# A nanobody against a Pyrobaculum histidine kinase: mutations at the interface

Target, histidine kinase from Pyrobaculum: MNAGAIASKNVICIKPSASILDAAKLMAQRNIGFLIVSSDCKRDLAGVISERDIIRAIASGIQPSEPVDNIMTRKVVYVYKDTPVWEIARLMRKYNIRHILVMDNGQIFGVISIRDLLKESDVIERLVEYAEERIDEISAHD

Starting nanobody, numbered sequentially along the chain: QVQLQESGGGLVQAGGSLRLSCAASGSISGFIFMGWYRQAPGKQREFVAISQDRFINYAGSVKGRFTISRDNAKNTVYLQMNSLEPEDTAVYYCNVDTLDGDYWGQGTQVTVSA

Folding the sequences together gives this model.
């Protein structure tokens, strides 16, 4: 089970020059908490923006009229279509993120949410198998 | 384990240029990110530039003025800093992220005088 098999290909993008208010409205309208910041929604990956980024910006006194470029996350964690789901889960844990971008041939392919991982029975089964392998390995050395 | 050593910092007048280098030693397989951060006195460490495979990102305040590059044969990442401003004064840190750990250099001071 790889990223390409579980990613949502219905990606939602916003331009870097769009306002923070525009980002919030788009998230509310589409019932999503995560946007890709891109001028073309294809190759130009500028960053990502989450509800958490918007909340932090407002709490810091940043005006909703300011561009998303000023507050977006530029350290974008992404994977490829052939990345296995256990590595995706590890990356989400390492970076404390609930969404991960999937890239293919330098283009935006899709997005995986932690909810997408949890809904897949094969993914859950694979994570359990991975944990059991680690437990057996540790016990053998004790 | 990765060891990182920055060099190339110094004192420069506004409008000037500097080139920072970060040499990596040890095992470097499995890198997720390589990049540069900076910290001015009394401020939090902030993102400057980062690369992941073929994608490069910059902080908005440095875009167009700074360029990150890499020499794989030397395991070295560079930060070319042009059109420097006093606001760029900070300690600049090289950073490498892997699945198994994050590694930082000790930092190099950049001071830009008016």
């Amino acid at each position: 089970m790889n990223a390409g098999a579980i990613a949502s290909k219905n990606v939602i993008c916003i331009k870097p020059s769009a306002s923070i208010l525009d980002a919030a409205k788009l998230m509310a309208q589409r019932n999503i908490g995560f946007l890709i910041v891109s001028s073309d929604c294809k190759r130009d990956l500028a960053g990502v923006i989450s509800e958490r980024d918007i909340i932090r910006a407002i709490a810091s006194g940043i005006q909703p009229s300011e561009p998303v470029d000023n507050i977006m996350t530029r350290k974008v964690v992404y994977v490829y279509k052939d990345t296995p789901v256990w590595e995706i889960a590890r990356l989400m844990r390492k970076y404390n993120i609930r969404h991960i971008l999937v890239m293919d041939n330098g283009q935006i392919f899709g997005v995986i949410s932690i909810r997408d991982l949890l809904k897949e029975s094969d993914v859950i089964e694979r994570l359990v198998e991975y944990a059991e392998e680690r437990i057996d390995e540790i016990s053998a050395h004790d | 384990q990765v060891q990182l050593q920055e060099s190339g910092g110094g004192l420069v007048q506004a409008g000037g240029s500097l080139r920072l280098s970060c040499a990596a030693s040890g095992s470097i397989s499995g890198f997720i990110f390589m990049g540069w951060y900076r910290q001015a006195p009394g401020k939090q460490r902030e993102f400057v530039a980062i690369s992941q495979d073929r994608f490069i990102n910059y902080a908005g305040s440095v875009k167009g003025r700074f360029t990150i590059s890499r020499d794989n044969a030397k395991n070295t990442v560079y930060l070319q800093m042009n059109s420097l401003e006093p606001e760029d004064t900070a300690v600049y840190y090289c950073n490498v992220d892997t699945l198994d750990g994050d590694y930082w250099g000790q930092g190099t001071q950049v001071t830009v005088s008016a």

Every structure, contact and change in binding described here was computed by a model that scores predicted interfaces; none was measured.

## CDR2 position 52 and CDR3 position 99

Trial 1 was Q52F, in CDR2. In the parent sequence (the best design so far, here the starting one), Gln52 lay against target Tyr78, with hydrogen bonds to it from both its backbone and its side chain. The mutant was far inferior by the score, and the parent stayed. The model could not place Phe52 with confidence, so its contacts cannot be read. A bulky, nonpolar ring may simply suit this spot less well than a slender polar chain.

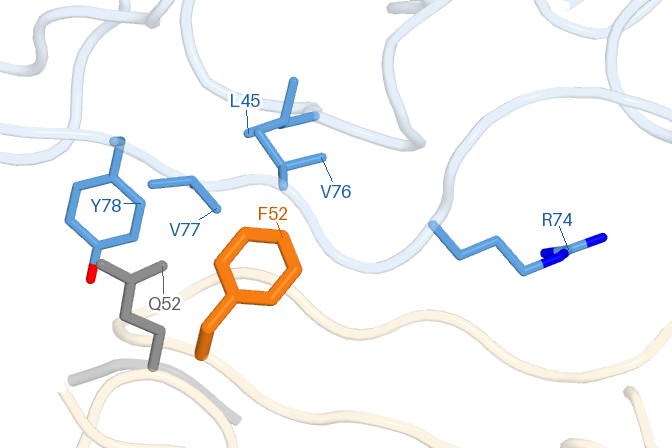
Q52F, with the old side chain in gray, the new one in orange and target residues including Tyr78, Val76 and Val77 in blue. In every panel, a dashed line is a polar contact in that particular model; the text goes by what most predictions agree on, which may be fewer bonds.

Trial 2 moved to CDR3 with L99Y. Leu99 made a nonpolar contact with target Leu91. The score hardly moved, and the parent was kept. Tyr99 still touched Leu91, reached Arg90 and added a hydrogen bond to target Glu87, but the salt bridge between binder Asp102 and target Lys94 disappeared. That loss may have offset the gains.

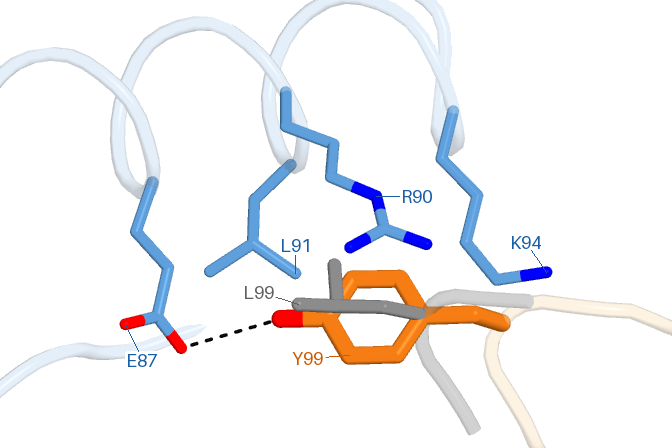
L99Y near target residues Glu87, Arg90, Leu91 and Lys94.

Trial 3 returned to position 52 with Q52K, again replacing the glutamine that bonded to Tyr78 through backbone and side chain. This mutant was superior by the score and became the new parent. Lys52 kept the backbone hydrogen bond and the contact with Tyr78 but lost the side-chain bond, while the unchanged Leu99 now also touched target Arg90. The contacts at position 52 do not explain the stronger predicted binding.

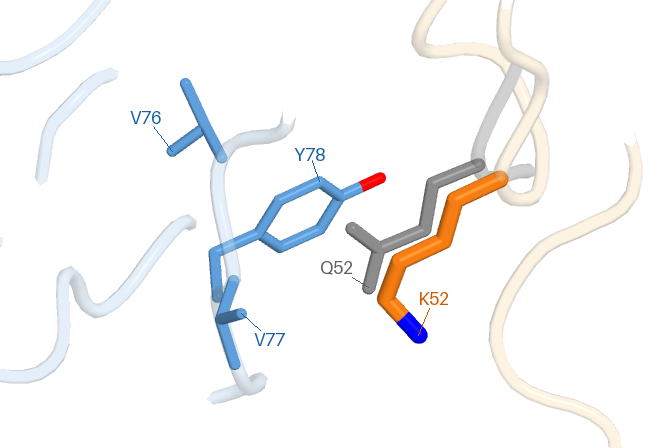
Q52K near target residues Val76, Val77 and Tyr78.

## The CDR2 loop against the target's strands

Trial 4 combined Y58E in CDR2 with N95F in CDR3. Tyr58 gave a backbone hydrogen bond to target Arg74, and Asn95 made only marginal contact with target Lys75. Predicted binding was far weaker, so the Q52K design remained the parent. Neither new residue was placed confidently, and the trial cannot show which mutation did the harm.

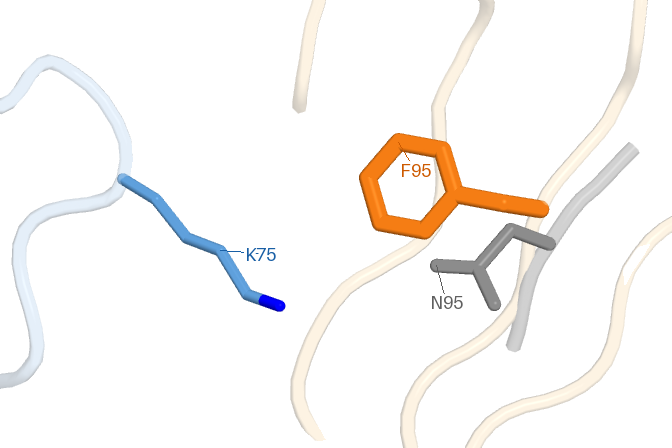
N95F, from the trial that also carried Y58E, near target residue Lys75.

Trial 5 paired K52Y with F55S, both in CDR2. Lys52 touched Tyr78 and bonded to it through its backbone; Phe55 lay against target Leu45, Val76 and Tyr78. The pair scored far below the parent, which was retained. Tyr52 gained contact with Val77 and a side-chain hydrogen bond to the backbone of Tyr78, but Ser55 kept only Tyr78. Elsewhere, Asn57 lost its bond to target Ala46 and Asp102 its salt bridge with Lys94, despite new contacts to Tyr78 from Asp53 and Arg54. Serine's small size may have cost nonpolar contact, though the two mutations cannot be separated.

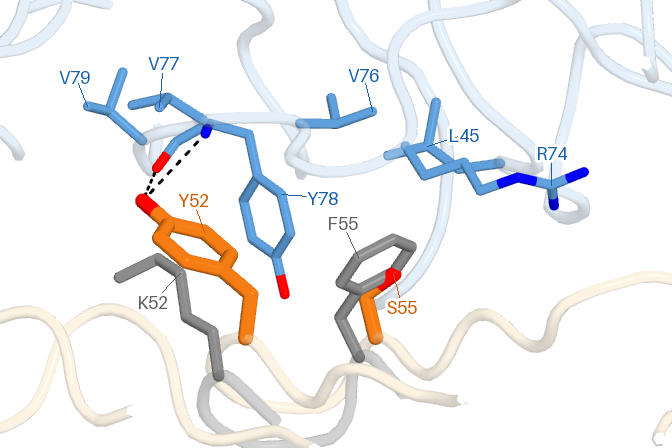
K52Y and F55S near target residues Leu45, Val76, Val77 and Tyr78.

Trial 6 was N57R. Asn57 used its side chain to hydrogen-bond to the backbones of target Ala46 and Arg74, and also touched Arg74. The arginine was far inferior by the score and was not carried forward. Arg57 kept the bond to Ala46 and touched both residues, but lost the bond to Arg74's backbone. Placing a second positive charge beside Arg74 probably counted against it.

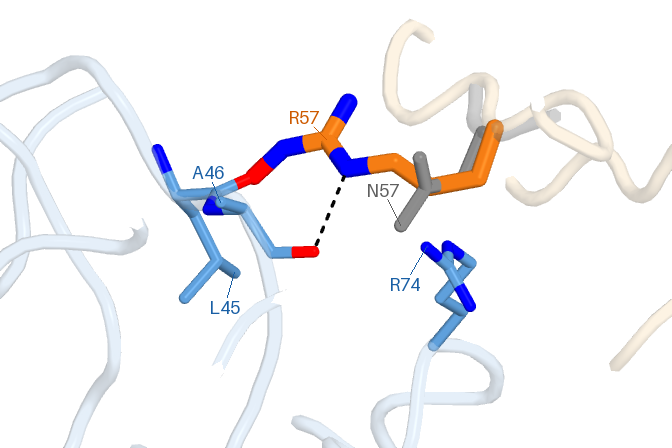
N57R near target residues Leu45, Ala46 and Arg74.

Trial 7 was F55W, at the position where Phe55 met Leu45, Val76 and Tyr78. Its predicted binding was stronger than the parent's, and F55W joined Q52K in the new parent sequence. Trp55 kept all three contacts and added a side-chain hydrogen bond to the backbone of Leu45. A larger aromatic surface that can also hydrogen-bond plausibly accounts for the gain.

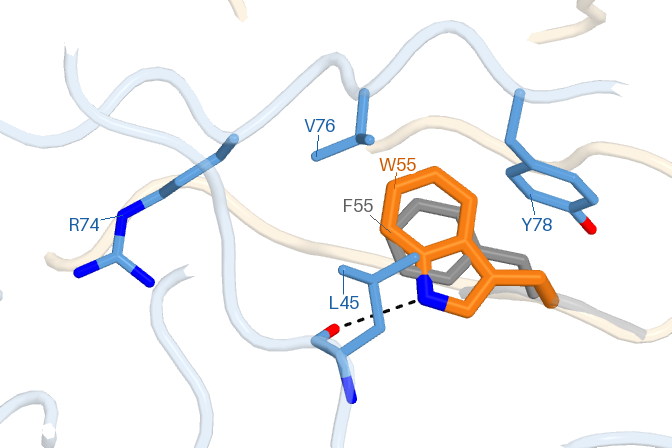
F55W near target residues Leu45, Arg74, Val76 and Tyr78.

Trial 8 tested W55R in that new parent, replacing the tryptophan that touched Leu45, Val76 and Tyr78 and bonded to Leu45's backbone. The result was far inferior by the score, and Trp55 stayed. Arg55 bonded instead to the backbones of target Arg43 and Gly106, keeping only Tyr78 from the earlier set, and Asn57 lost its bond to Ala46. The new hydrogen bonds apparently did not repay the lost nonpolar contact.

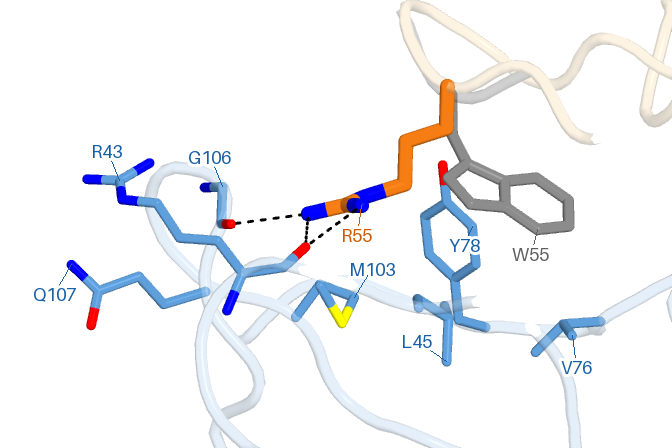
W55R near target residues Arg43, Leu45, Tyr78 and Gly106.

## CDR2 position 53 and target Tyr80

Trial 9 was D53L. Asp53 hydrogen-bonded to target Tyr80 and rested against it. Predicted binding became far weaker, and the parent held. Leu53 still touched Tyr80 but, with a nonpolar side chain, could not keep the hydrogen bond. In CDR1, Ile32 also lost a contact with Leu91. The missing polar interaction is the likelier cause.

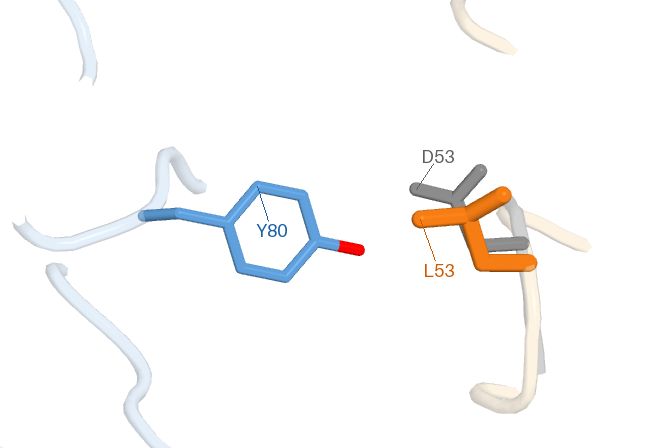
D53L near target residue Tyr80.

Trial 10 kept the negative charge at the same position but lengthened the side chain: D53E, again replacing the aspartate bonded to Tyr80. It was inferior by the score, though not by the widest margin, and was set aside. Glu53 touched Tyr80 without the hydrogen bond. The extra length may not fit this site as well as aspartate does.

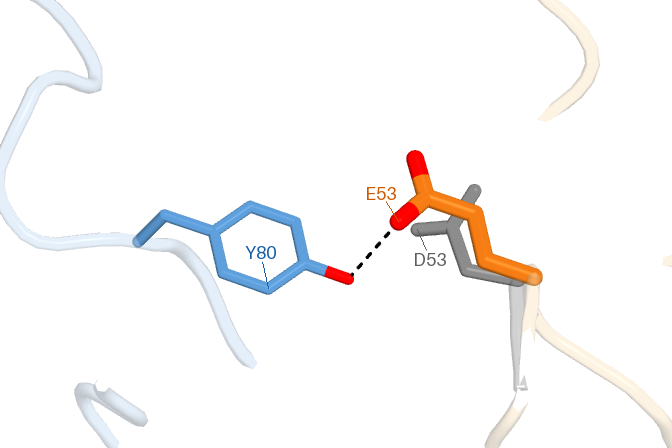
D53E near target residue Tyr80.

## CDR2 positions 57, 55, 58 and 52, with CDR3 position 98

Trial 11 was N57Y. In this parent, Asn57 held side-chain hydrogen bonds to the backbones of Ala46 and Arg74. The tyrosine was far inferior by the score, leaving the parent unchanged. Its pose was uncertain, so no contacts can be compared, but a large ring may be too bulky where a compact amide fits.

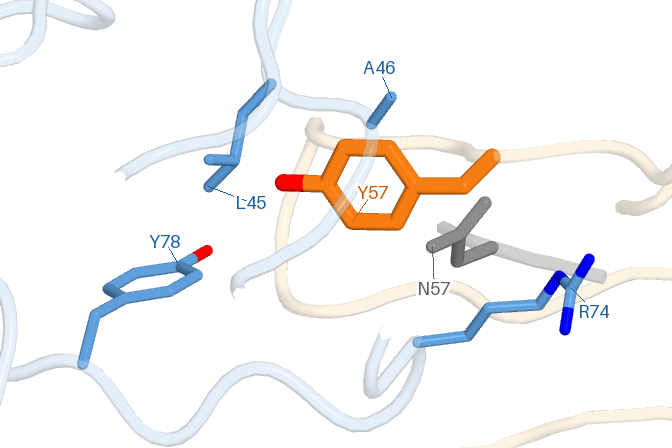
N57Y near target residues Leu45, Ala46, Arg74 and Tyr78.

Trial 12 was W55L, replacing the tryptophan that covered Leu45, Val76 and Tyr78. Predicted binding was far weaker, and Trp55 was retained. Leu55 touched only Tyr78; framework Tyr37 lost its hydrogen bond to Lys75, and Asn57 its bond to Ala46. Leucine is nonpolar but smaller and not aromatic, which suggests that greasiness alone is not enough here.

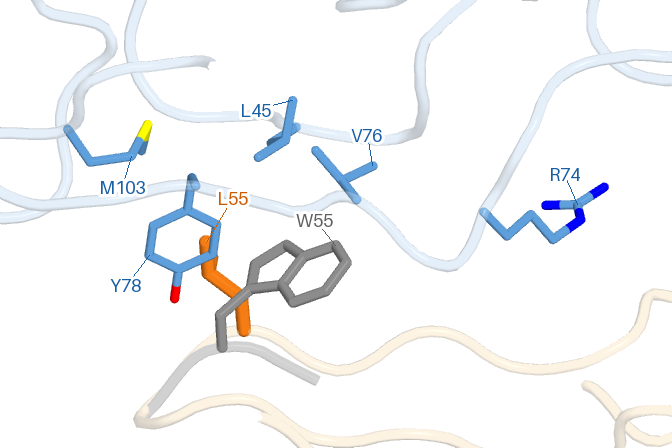
W55L near target residues Leu45, Arg74, Val76 and Tyr78.

Trial 13 was Y58R, at the position where Tyr58 contributed a backbone hydrogen bond to Arg74. The score showed no meaningful change, and the parent was kept. Arg58 made the same backbone bond. Since the backbone supplies this contact, the swap of side chain may matter little.

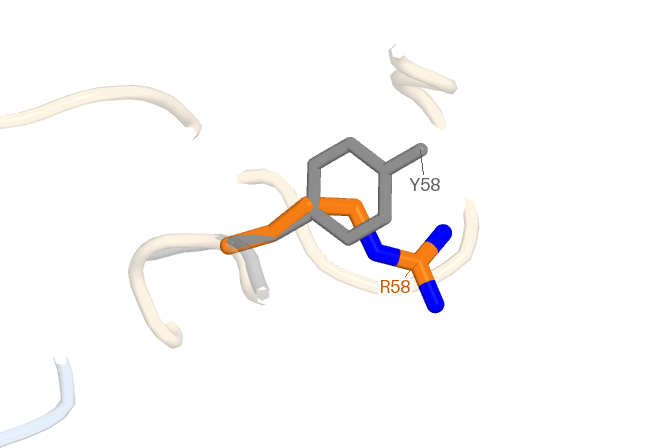
Y58R, with no target residue close enough to be drawn.

Trial 14 joined K52M in CDR2 with T98E in CDR3. Lys52 touched Tyr78 and bonded to it through its backbone; Thr98 gave a backbone hydrogen bond to Lys94. The double mutant was far inferior by the score and was dropped. Neither new residue had a dependable pose, so the damage cannot be assigned to one of them or explained by contacts.

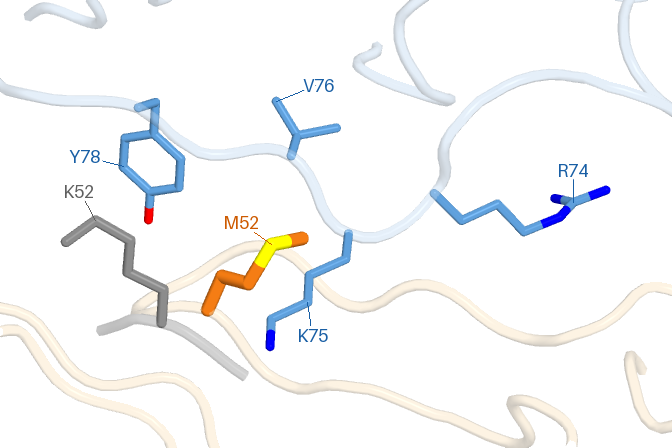
K52M, from the trial that also carried T98E, near target residues Arg74, Lys75, Val76 and Tyr78.

Trial 15 was Y58G, which removed the side chain from the residue whose backbone bonded to Arg74. Predicted binding was weaker, and Tyr58 remained. The backbone bond survived. In CDR3, Asp102 lost its salt bridge with Lys94 while Asp97 gained one, along with contact to Tyr95. These shifts do not clearly explain the drop; glycine's added flexibility may contribute.

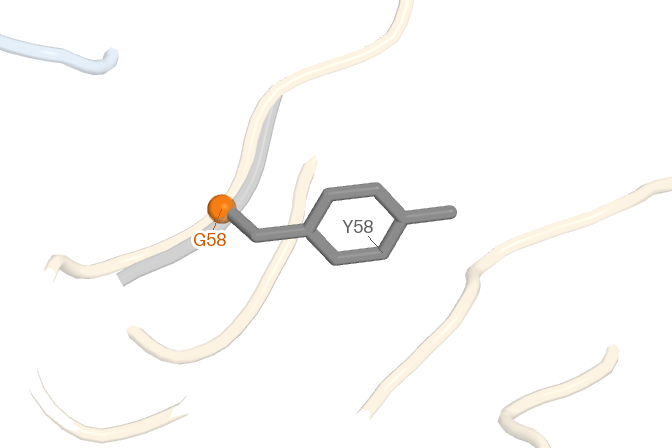
Y58G, with no target residue close enough to be drawn.

## CDR1 position 31 and CDR3 position 97

Trial 16 combined F31Y with D97E. Phe31 had no steady contact with the target, whereas Asp97 formed a salt bridge with Lys75 and a hydrogen bond to Tyr95. The pair was superior by the score and was carried forward. Tyr31 still had no steady contact, and Glu97 kept both of its predecessor's interactions; Lys52 also came to touch Tyr80. The listed contacts leave the gain largely unexplained, and neither mutation can claim it alone.

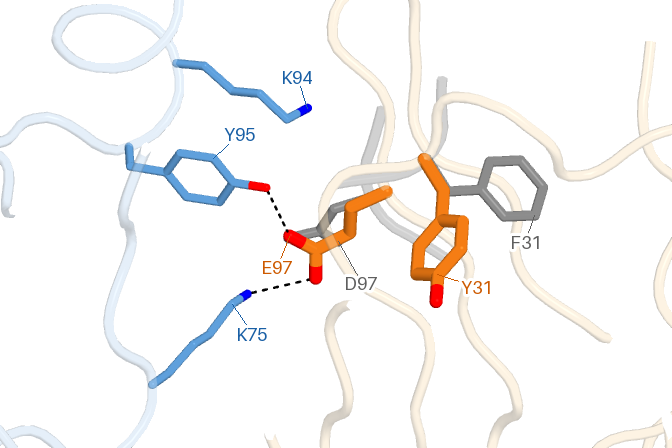
F31Y and D97E near target residues Lys75, Lys94 and Tyr95.

## The complete interface

The best design overall was the one from trial 16, carrying F31Y, Q52K, F55W and D97E. Its predicted binding was far stronger than that of the starting nanobody.

Final nanobody: QVQLQESGGGLVQAGGSLRLSCAASGSISGYIFMGWYRQAPGKQREFVAISKDRWINYAGSVKGRFTISRDNAKNTVYLQMNSLEPEDTAVYYCNVETLDGDYWGQGTQVTVSA

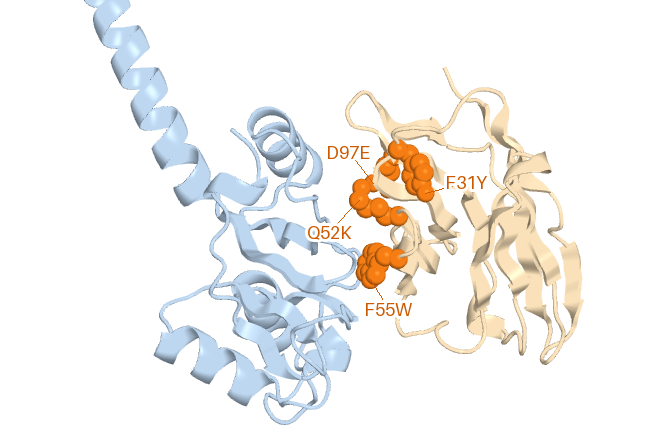
The whole final complex, with the target in pale blue, the binder in pale orange and the side chains that differ from the start as orange spheres.

## What this target wants from a binder

The predictions favor a CDR2 that matches the target's strands closely. Position 55 wants a large aromatic side chain over Leu45, Val76 and Tyr78: tryptophan surpassed phenylalanine, while arginine and leucine fell far behind. Position 53 wants aspartate for Tyr80, and position 57 a compact asparagine for the backbones of Ala46 and Arg74. At position 52, lysine did best and phenylalanine poorly; tyrosine and methionine also failed, but only alongside other mutations. Position 58 tolerated arginine but not glycine, and its glutamate result is confounded.

In CDR3, acidic residues at 97, 100 and 102 pair with Lys75, Arg90 and Lys94 in the final model. Either aspartate or glutamate can make the contacts at 97. Position 99 accepted leucine or tyrosine about equally. Ile32 and Phe33 in CDR1 supply nonpolar contact around Tyr95, though neither was varied.

What to avoid, on these predictions, is trading the aromatic at 55 for something smaller or charged, losing the aspartate at 53, or putting bulk or positive charge at 57 beside Arg74.